The surface this nanobody covers lies mostly toward the C-terminal end of a bacterial YlxR family protein, across two helical stretches and the loop between them. All structures and binding effects here come from computation, and none has been measured at the bench.

Target sequence: MPKHQPIRTCIATGVKKPKNELVRLVRLQDEKTGKELVKVDPKGKLRGRGASLDATLEAFDLALKKKAIERALKLERKLTPPETEQLRTDFQEVIDERNFRQGNKVVRFKISKEELDAKLENHQGS

Starting nanobody: EVQLVESGGGLVQPGGSLRLSCAASGRTSGILIIGWFRQAPGQEREFVALIFRSNGRTDYSDSAKGRFTISRDNAKNTVYLQMNSLKPEDTGVYFCAARVFERRSMIYWGQGTQVTVSS

Structure prediction before any mutation:
Amino acid sequence: MPKHQPIRTCIATGVKKPKNELVRLVRLQDEKTGKELVKVDPKGKLRGRGASLDATLEAFDLALKKKAIERALKLERKLTPPETEQLRTDFQEVIDERNFRQGNKVVRFKISKEELDAKLENHQGS
Amino acid sequence: EVQLVESGGGLVQPGGSLRLSCAASGRTSGILIIGWFRQAPGQEREFVALIFRSNGRTDYSDSAKGRFTISRDNAKNTVYLQMNSLKPEDTGVYFCAARVFERRSMIYWGQGTQVTVSS
Repeated sequence: MPKHQPIRTCIATGVKKPKNELVRLVRLQDEKTGKELVKVDPKGKLRGRGASLDATLEAFDLALKKKAIERALKLERKLTPPETEQLRTDFQEVIDERNFRQGNKVVRFKISKEELDAKLENHQGS
Repeated sequence: EVQLVESGGGLVQPGGSLRLSCAASGRTSGILIIGWFRQAPGQEREFVALIFRSNGRTDYSDSAKGRFTISRDNAKNTVYLQMNSLKPEDTGVYFCAARVFERRSMIYWGQGTQVTVSS
């Protein structure tokens, strides 16, 4: 990591990691209804009370079991099953995007790793 | 199993444009994400752009934002990278990659296409 990041704690598991290795959830207010909303905020740009989770579905599901999301965000109500289902889908999308960006190490190449490495070396001389 | 074939690379002047294509074939129904990476000599492979199969959402690296556009043609199982305002720093081998969920999550890679930006 070329940039320094503050350390945050996962609300479900207690693991401590740089902020960019966790996924932020944020409490917002729906402007039309005034109702509390919870959103996934992977870039940290939304304003509101936040909570961090380790970037795994295991941590997310544990947070649901413990009611940790409601507690950490100090919600005035409980999340409904449709709301938790949507959050889980959004959370999974963040995990999938981050794994893709990092080039998952258990990747099957269409060509062998040796062939790929040779291709990169051949282009250096050009 | 998924096969990815890139095309569209070449030599271009600074400020020029290229459009890369990535044709996906095989068992493409499990593809979650298709995107592009690039690698310059002596450097690590870096992310450029991605598009989700399900909803078409895109994202870009900081270096690509504003200059590159990823898009898809679902009928052809093809993903494109339109690269505008090219700079010498964009030179490298561009790889198509697909994140696929079958029995487990996997990433498949194409063979790469060379892009050279030089006057």

Residues are numbered sequentially along each chain, not by an antibody scheme. Mutations are always in the binder, and each variant is built on and compared with the reference, meaning the best design so far. Initially that is the starting nanobody, which has no reliably modelled position on the target.

When introduced into this binder, Arg57Val is predicted to impair binding. It trades a long, positive CDR2 side chain for a short hydrophobic one. Neither version settles into a dependable pose, so no particular contact can be blamed.

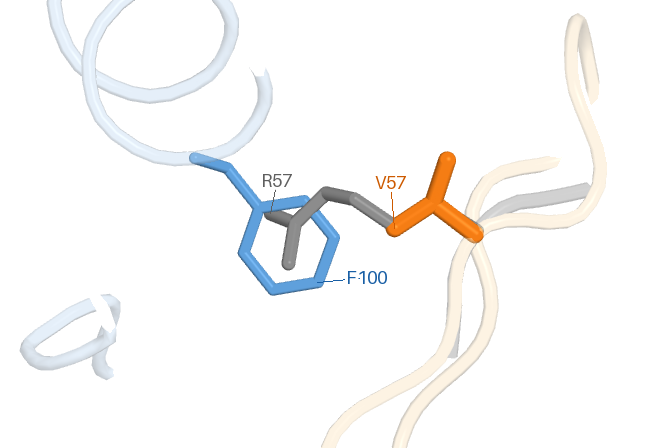
Arg57Val near target Phe100, with the old binder laid onto the new pose and, as in all close-ups, the old side chain gray, the new one orange and target residues blue. Throughout, dashed lines are the polar contacts of just the one model drawn; the text counts only contacts that most of the models share.

Ile33Val/Phe52Asn/Asp59Leu/Ile107Phe seems, in the model, to diminish affinity. The mutations span all three CDRs and remove one aromatic ring while adding another. Placement remains uncertain, and their individual effects cannot be separated.

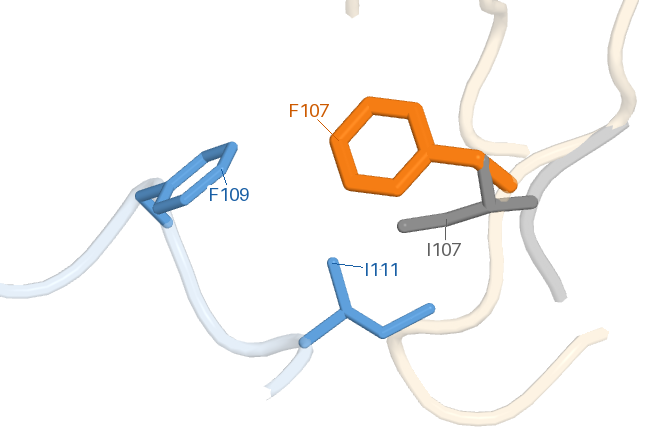
Ile107Phe with target Phe109 and Ile111, the old binder laid onto the new pose.

Relative to the reference, Gly35Met weakens the predicted association. It puts a long side chain at a CDR1 position that had none. That could crowd the nanobody's own structure, but there is no trustworthy complex to test the idea against.

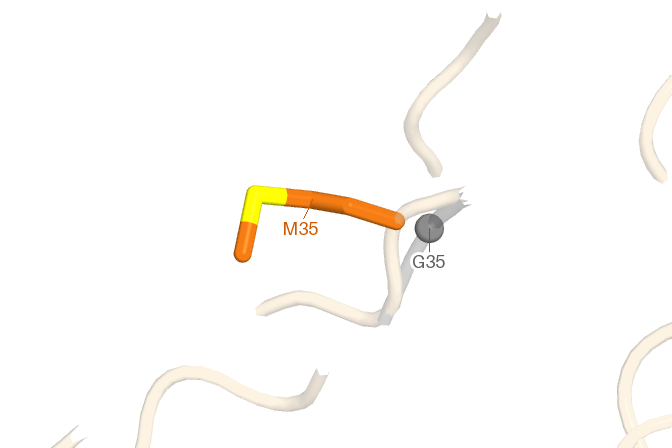
Gly35Met, with the old binder laid onto the new pose and no target residue close enough to draw.

Placed in CDR2, Leu50Trp is expected to impair binding. Tryptophan offers more hydrophobic surface than leucine but also needs more room, and the binder still finds no clear seat on the target.

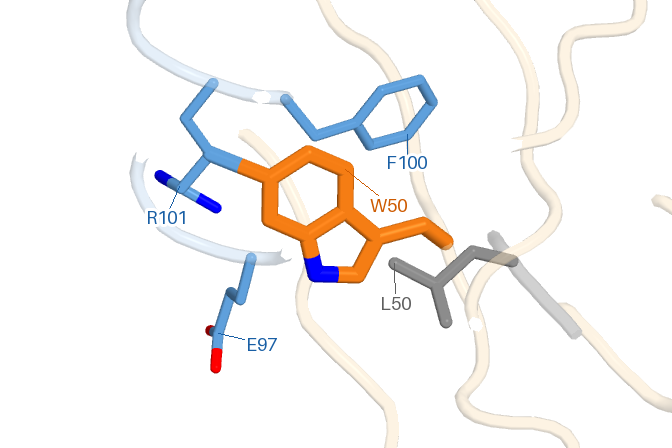
Leu50Trp with target Glu97, Phe100 and Arg101.

Leu32Lys/Gly35Ile/Asp59His/Ile107Trp appears to lower the computed affinity. The set makes the binder more positive and adds bulk in CDR1 and CDR3. With the pose still unresolved, I can't assign the loss to any one mutation.

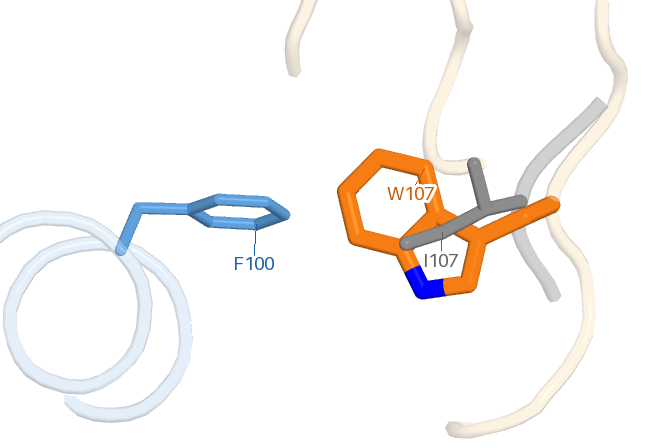
Ile107Trp with target Phe100, the old binder laid onto the new pose.

Against the reference, Asp59Tyr gives a weaker modelled association. A small acid in CDR2 becomes a large neutral aromatic, and again there are no dependable contacts to explain the result.

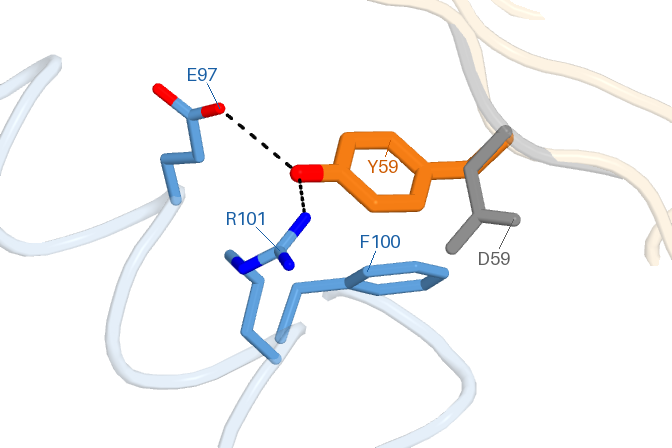
Asp59Tyr with target Glu97, Phe100 and Arg101, the old binder laid onto the new pose.

In this binder, Leu50Ile is predicted to impair binding. It keeps the size and hydrophobicity of leucine and only moves the branch closer to the backbone. Since tryptophan also does worse, leucine's shape may matter here, though the uncertain pose leaves that a guess.

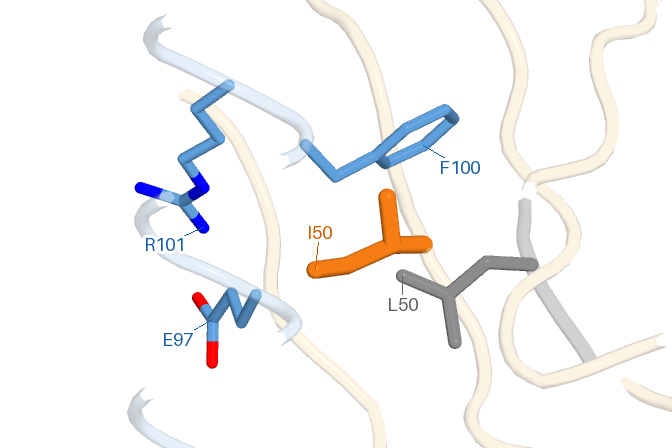
Leu50Ile with target Glu97, Phe100 and Arg101.

Ser105Arg seems to enhance the modelled affinity greatly. The binder now takes up a defined pose, in which this CDR3 arginine lies against target Gln92 and Asp96 and forms a salt bridge with Asp96. Serine is short and neutral, whereas arginine supplies both reach and a complementary charge, which plausibly anchors the loop on the acidic helix. This variant becomes the reference.

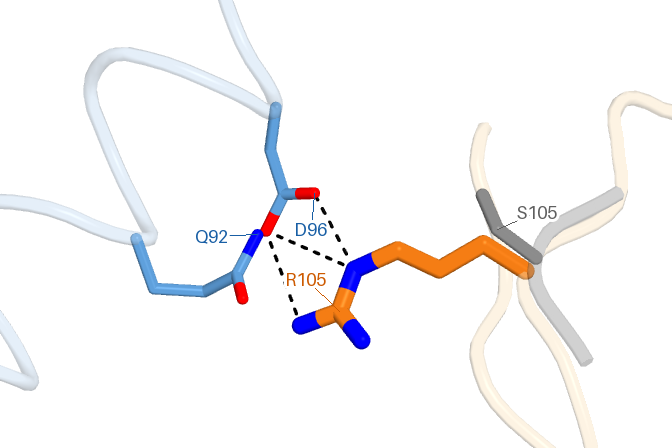
Ser105Arg with target Gln92 and Asp96, the old binder laid onto the new pose.

Relative to that reference, Leu32Ile strengthens the predicted association. In CDR1, leucine only grazes target Asp96, while isoleucine rests firmly against it. The pose adjusts, and binder Ile107 stops packing against target Asn104. Because the two side chains are isomers, the gain probably comes from shape fit. The mutation is kept.

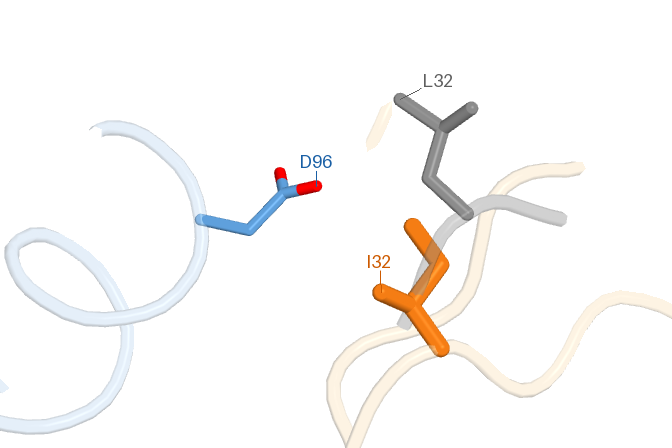
Leu32Ile with target Asp96.

When added to this binder, Ser29Asp/Arg99Leu/Met106Gln/Ile107Leu is predicted to improve binding. Position 29 in CDR1 has no lasting target contact before or after, and in CDR3 Gln106 gives up methionine's faint touch on target His123. Binder Arg99 lay against target Asp96, Asn99 and Phe100 and made a salt bridge to Asp96, whereas Leu99 keeps only the packing against Asp96.

Meanwhile, in a shifted pose, binder Leu107 settles onto target Phe100 and Gly103, where isoleucine merely brushed Asn99 and Gly103. Better hydrophobic packing there may outweigh the lost salt bridge, but no mutation is tested alone. All four carry forward.

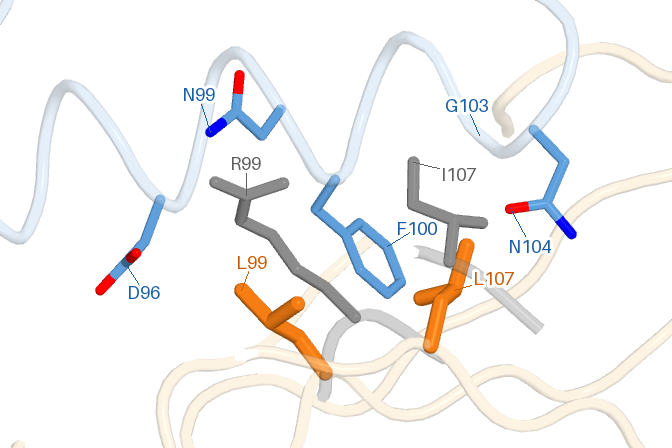
Ile107Leu and Arg99Leu with target Asp96, Asn99, Phe100, Gly103 and Asn104.

Arg57Ser appears to diminish the computed affinity sharply. In the reference, this CDR2 arginine forms salt bridges with target Glu93 and Glu97, which sit about a turn apart on one helical face. Serine has neither the charge nor the length to replace it, and the binder no longer holds a reliable pose. The arginine looks like another anchor, which also fits the earlier loss with valine.

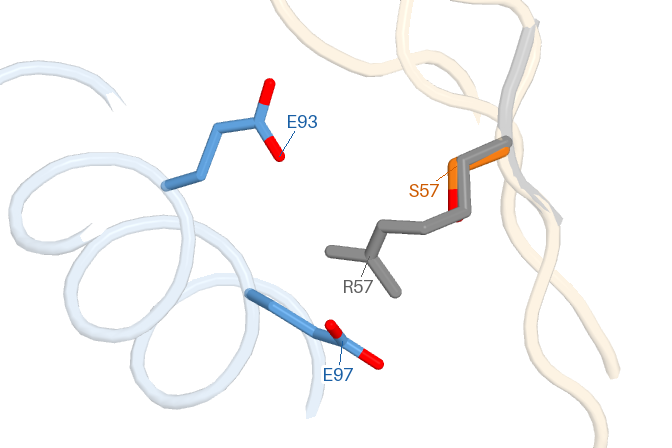
Arg57Ser with target Glu93 and Glu97, the variant laid onto the earlier design's pose.

Compared with the reference, Leu99Gly weakens the modelled association. Leucine packs against target Asp96, while glycine only skims target Phe100. As the binder shifts, its Asp59 gains packing against target Glu97, and its Phe101 against target Asp96 and Asn99. However, binder Arg105 loses its contact with target Gln92 and its salt bridge to Asp96. A side chain at position 99 may therefore help hold CDR3 where Arg105 can work.

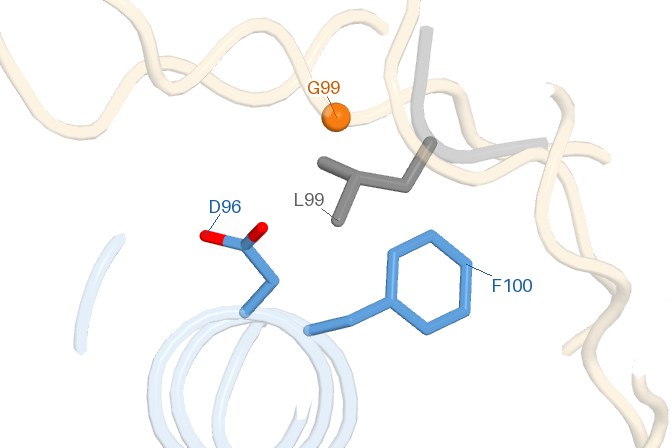
Leu99Gly with target Asp96 and Phe100.

Introduced at the same position, Leu99Tyr has essentially no effect on predicted binding. Tyrosine keeps the packing against target Asp96, extends it to Asn99 and Phe100, and hydrogen bonds to Asn99, with some movement of the pose. The contacts don't explain why this brings no gain, but the position evidently tolerates either bulky residue. Leucine stays.

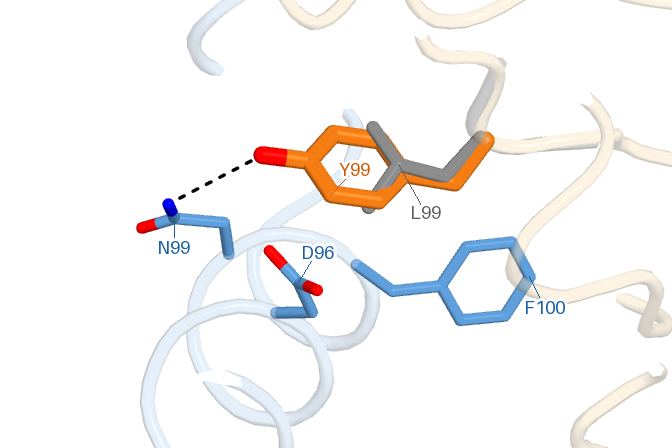
Leu99Tyr with target Asp96, Asn99 and Phe100, the old binder laid onto the new pose.

Asp59Ser seems to enhance affinity in the calculations. The aspartate makes salt bridges with target Lys43 and Arg101, but also sits close to the like-charged Glu97. Serine instead hydrogen bonds to both Glu97 and Arg101. Elsewhere, binder Glu1 gains a salt bridge with target Lys110 and binder Val93 packs against target His123, although binder Lys65 now lies near the similarly positive target Lys43.

A hydroxyl can donate and accept hydrogen bonds, so it probably suits this spot between opposite charges. Small size may matter too, since tyrosine did worse here, albeit in the starting design. Ser59 joins the reference.

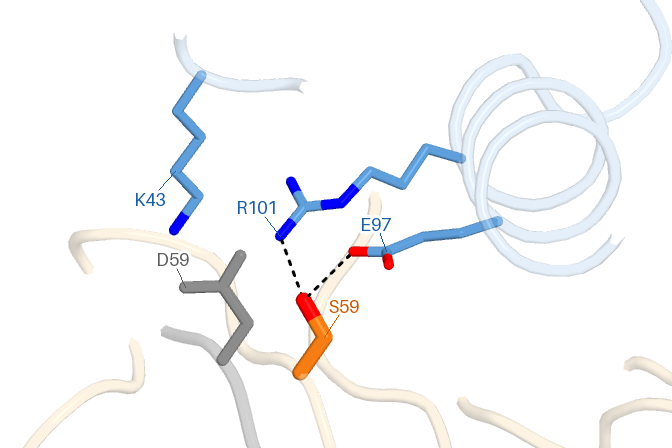
Asp59Ser with target Lys43, Glu97 and Arg101.

Relative to the reference, Ser54Lys/Arg57Ile/Ala97Leu/Leu99Tyr weakens the predicted association. In CDR2, Lys54 loses serine's light touch on target Glu93, and Ile57 just grazes Glu93 where arginine bridged to both Glu93 and Glu97. In CDR3, Leu97 packs against target Phe100 as alanine did, while Tyr99 lies against target Asp96, Asn99 and Phe100 and hydrogen bonds to the first two.

The pose moves, parting binder Glu1, Gln39 and Val93 from target Lys110, Leu120 and His123, respectively. Given the single mutations at position 57, losing that arginine is my main suspect, though the others may contribute.

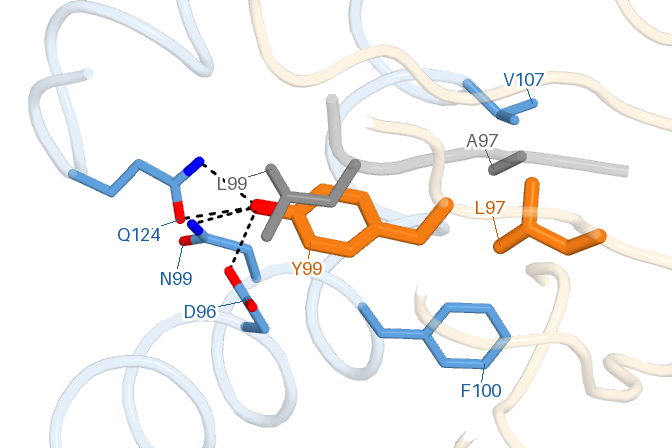
Leu99Tyr and Ala97Leu with target Asp96, Asn99, Phe100, Val107 and Gln124.

When introduced together, Ile34Val/Arg57Asn/Arg105Lys/Leu107Pro are predicted to impair binding. Val34 in CDR1 brushes target Phe100 much as isoleucine did. Asn57 has only a faint contact with target Glu93 in place of the salt bridges. Lys105 retains a positive charge, yet lets go of target Gln92 and Asp96 and merely skims Asn99. Leu107 packed against target Phe100, Gly103 and Phe109 and made a backbone-to-backbone hydrogen bond with Arg108, whereas proline, which has no amide hydrogen to donate, only grazes Gly103.

In the shifted pose, binder Arg104 picks up a salt bridge to target Asp96, binder Leu99 packs against target Phe100, and binder Arg45 makes a backbone hydrogen bond with target Asn104. Binder Glu1, Phe37 and Gln39 lose their respective contacts with target Lys110, Gly103 and Leu120. Too much changes at once to single out a cause, and the reference stands.

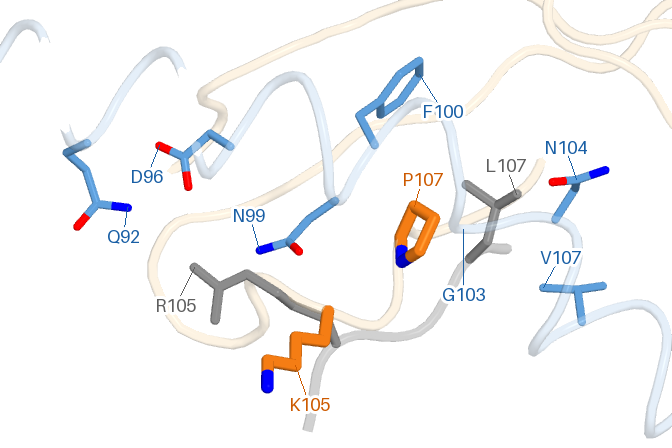
Leu107Pro and Arg105Lys with target Gln92, Asp96, Asn99, Phe100, Gly103, Asn104 and Val107.

The best design overall carries Ser29Asp/Leu32Ile/Asp59Ser/Arg99Leu/Ser105Arg/Met106Gln/Ile107Leu. It is predicted to bind far better than the starting nanobody, with a confidently modelled interface.

Final sequence: EVQLVESGGGLVQPGGSLRLSCAASGRTDGIIIIGWFRQAPGQEREFVALIFRSNGRTSYSDSAKGRFTISRDNAKNTVYLQMNSLKPEDTGVYFCAALVFERRRQLYWGQGTQVTVSS

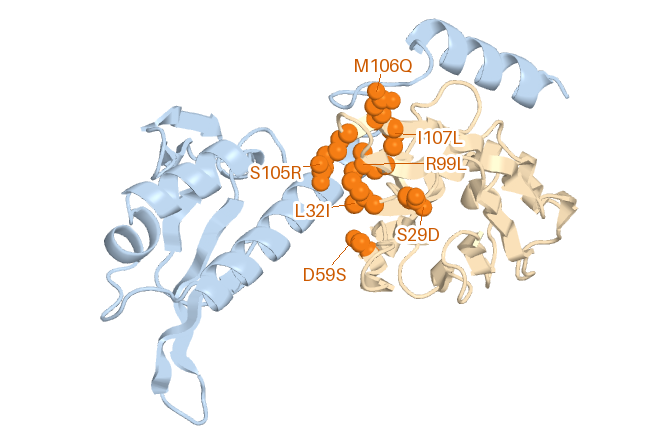
The whole final complex, with the target pale blue, the binder pale orange and side chains that differ from the start as orange spheres.

For this target, the predictions favor long, positive side chains facing the acidic helix: binder Arg105 at target Asp96, and binder Arg57 at target Glu93 and Glu97. These have the strongest support from single mutations. Around them, the preference is for isoleucine at binder position 32, a bulky residue such as leucine or tyrosine at 99, and a small, neutral hydrogen bonder at 59, between target Glu97 and Arg101.

Target Phe100 forms the modelled hydrophobic center, covered by binder Ile33, Phe37, Phe47, Leu50, Ala97 and Leu107, with Leu107 also reaching the loop at target Gly103, Arg108 and Phe109. The framework extends the interface, with binder Gln39 and Phe95 on target Leu120 and binder Val93 on target His123, though those positions are never mutated here.

The predictions argue against giving up Arg57, putting glycine at 99, or placing an acid at 59 beside target Glu97. With less certainty, they also disfavor methionine at 35, tryptophan or isoleucine at 50, tyrosine at 59, lysine at 105 and proline at 107. Extra contacts alone do not guarantee a predicted gain, so the favored approach is to preserve both arginine anchors and refine the fit around them.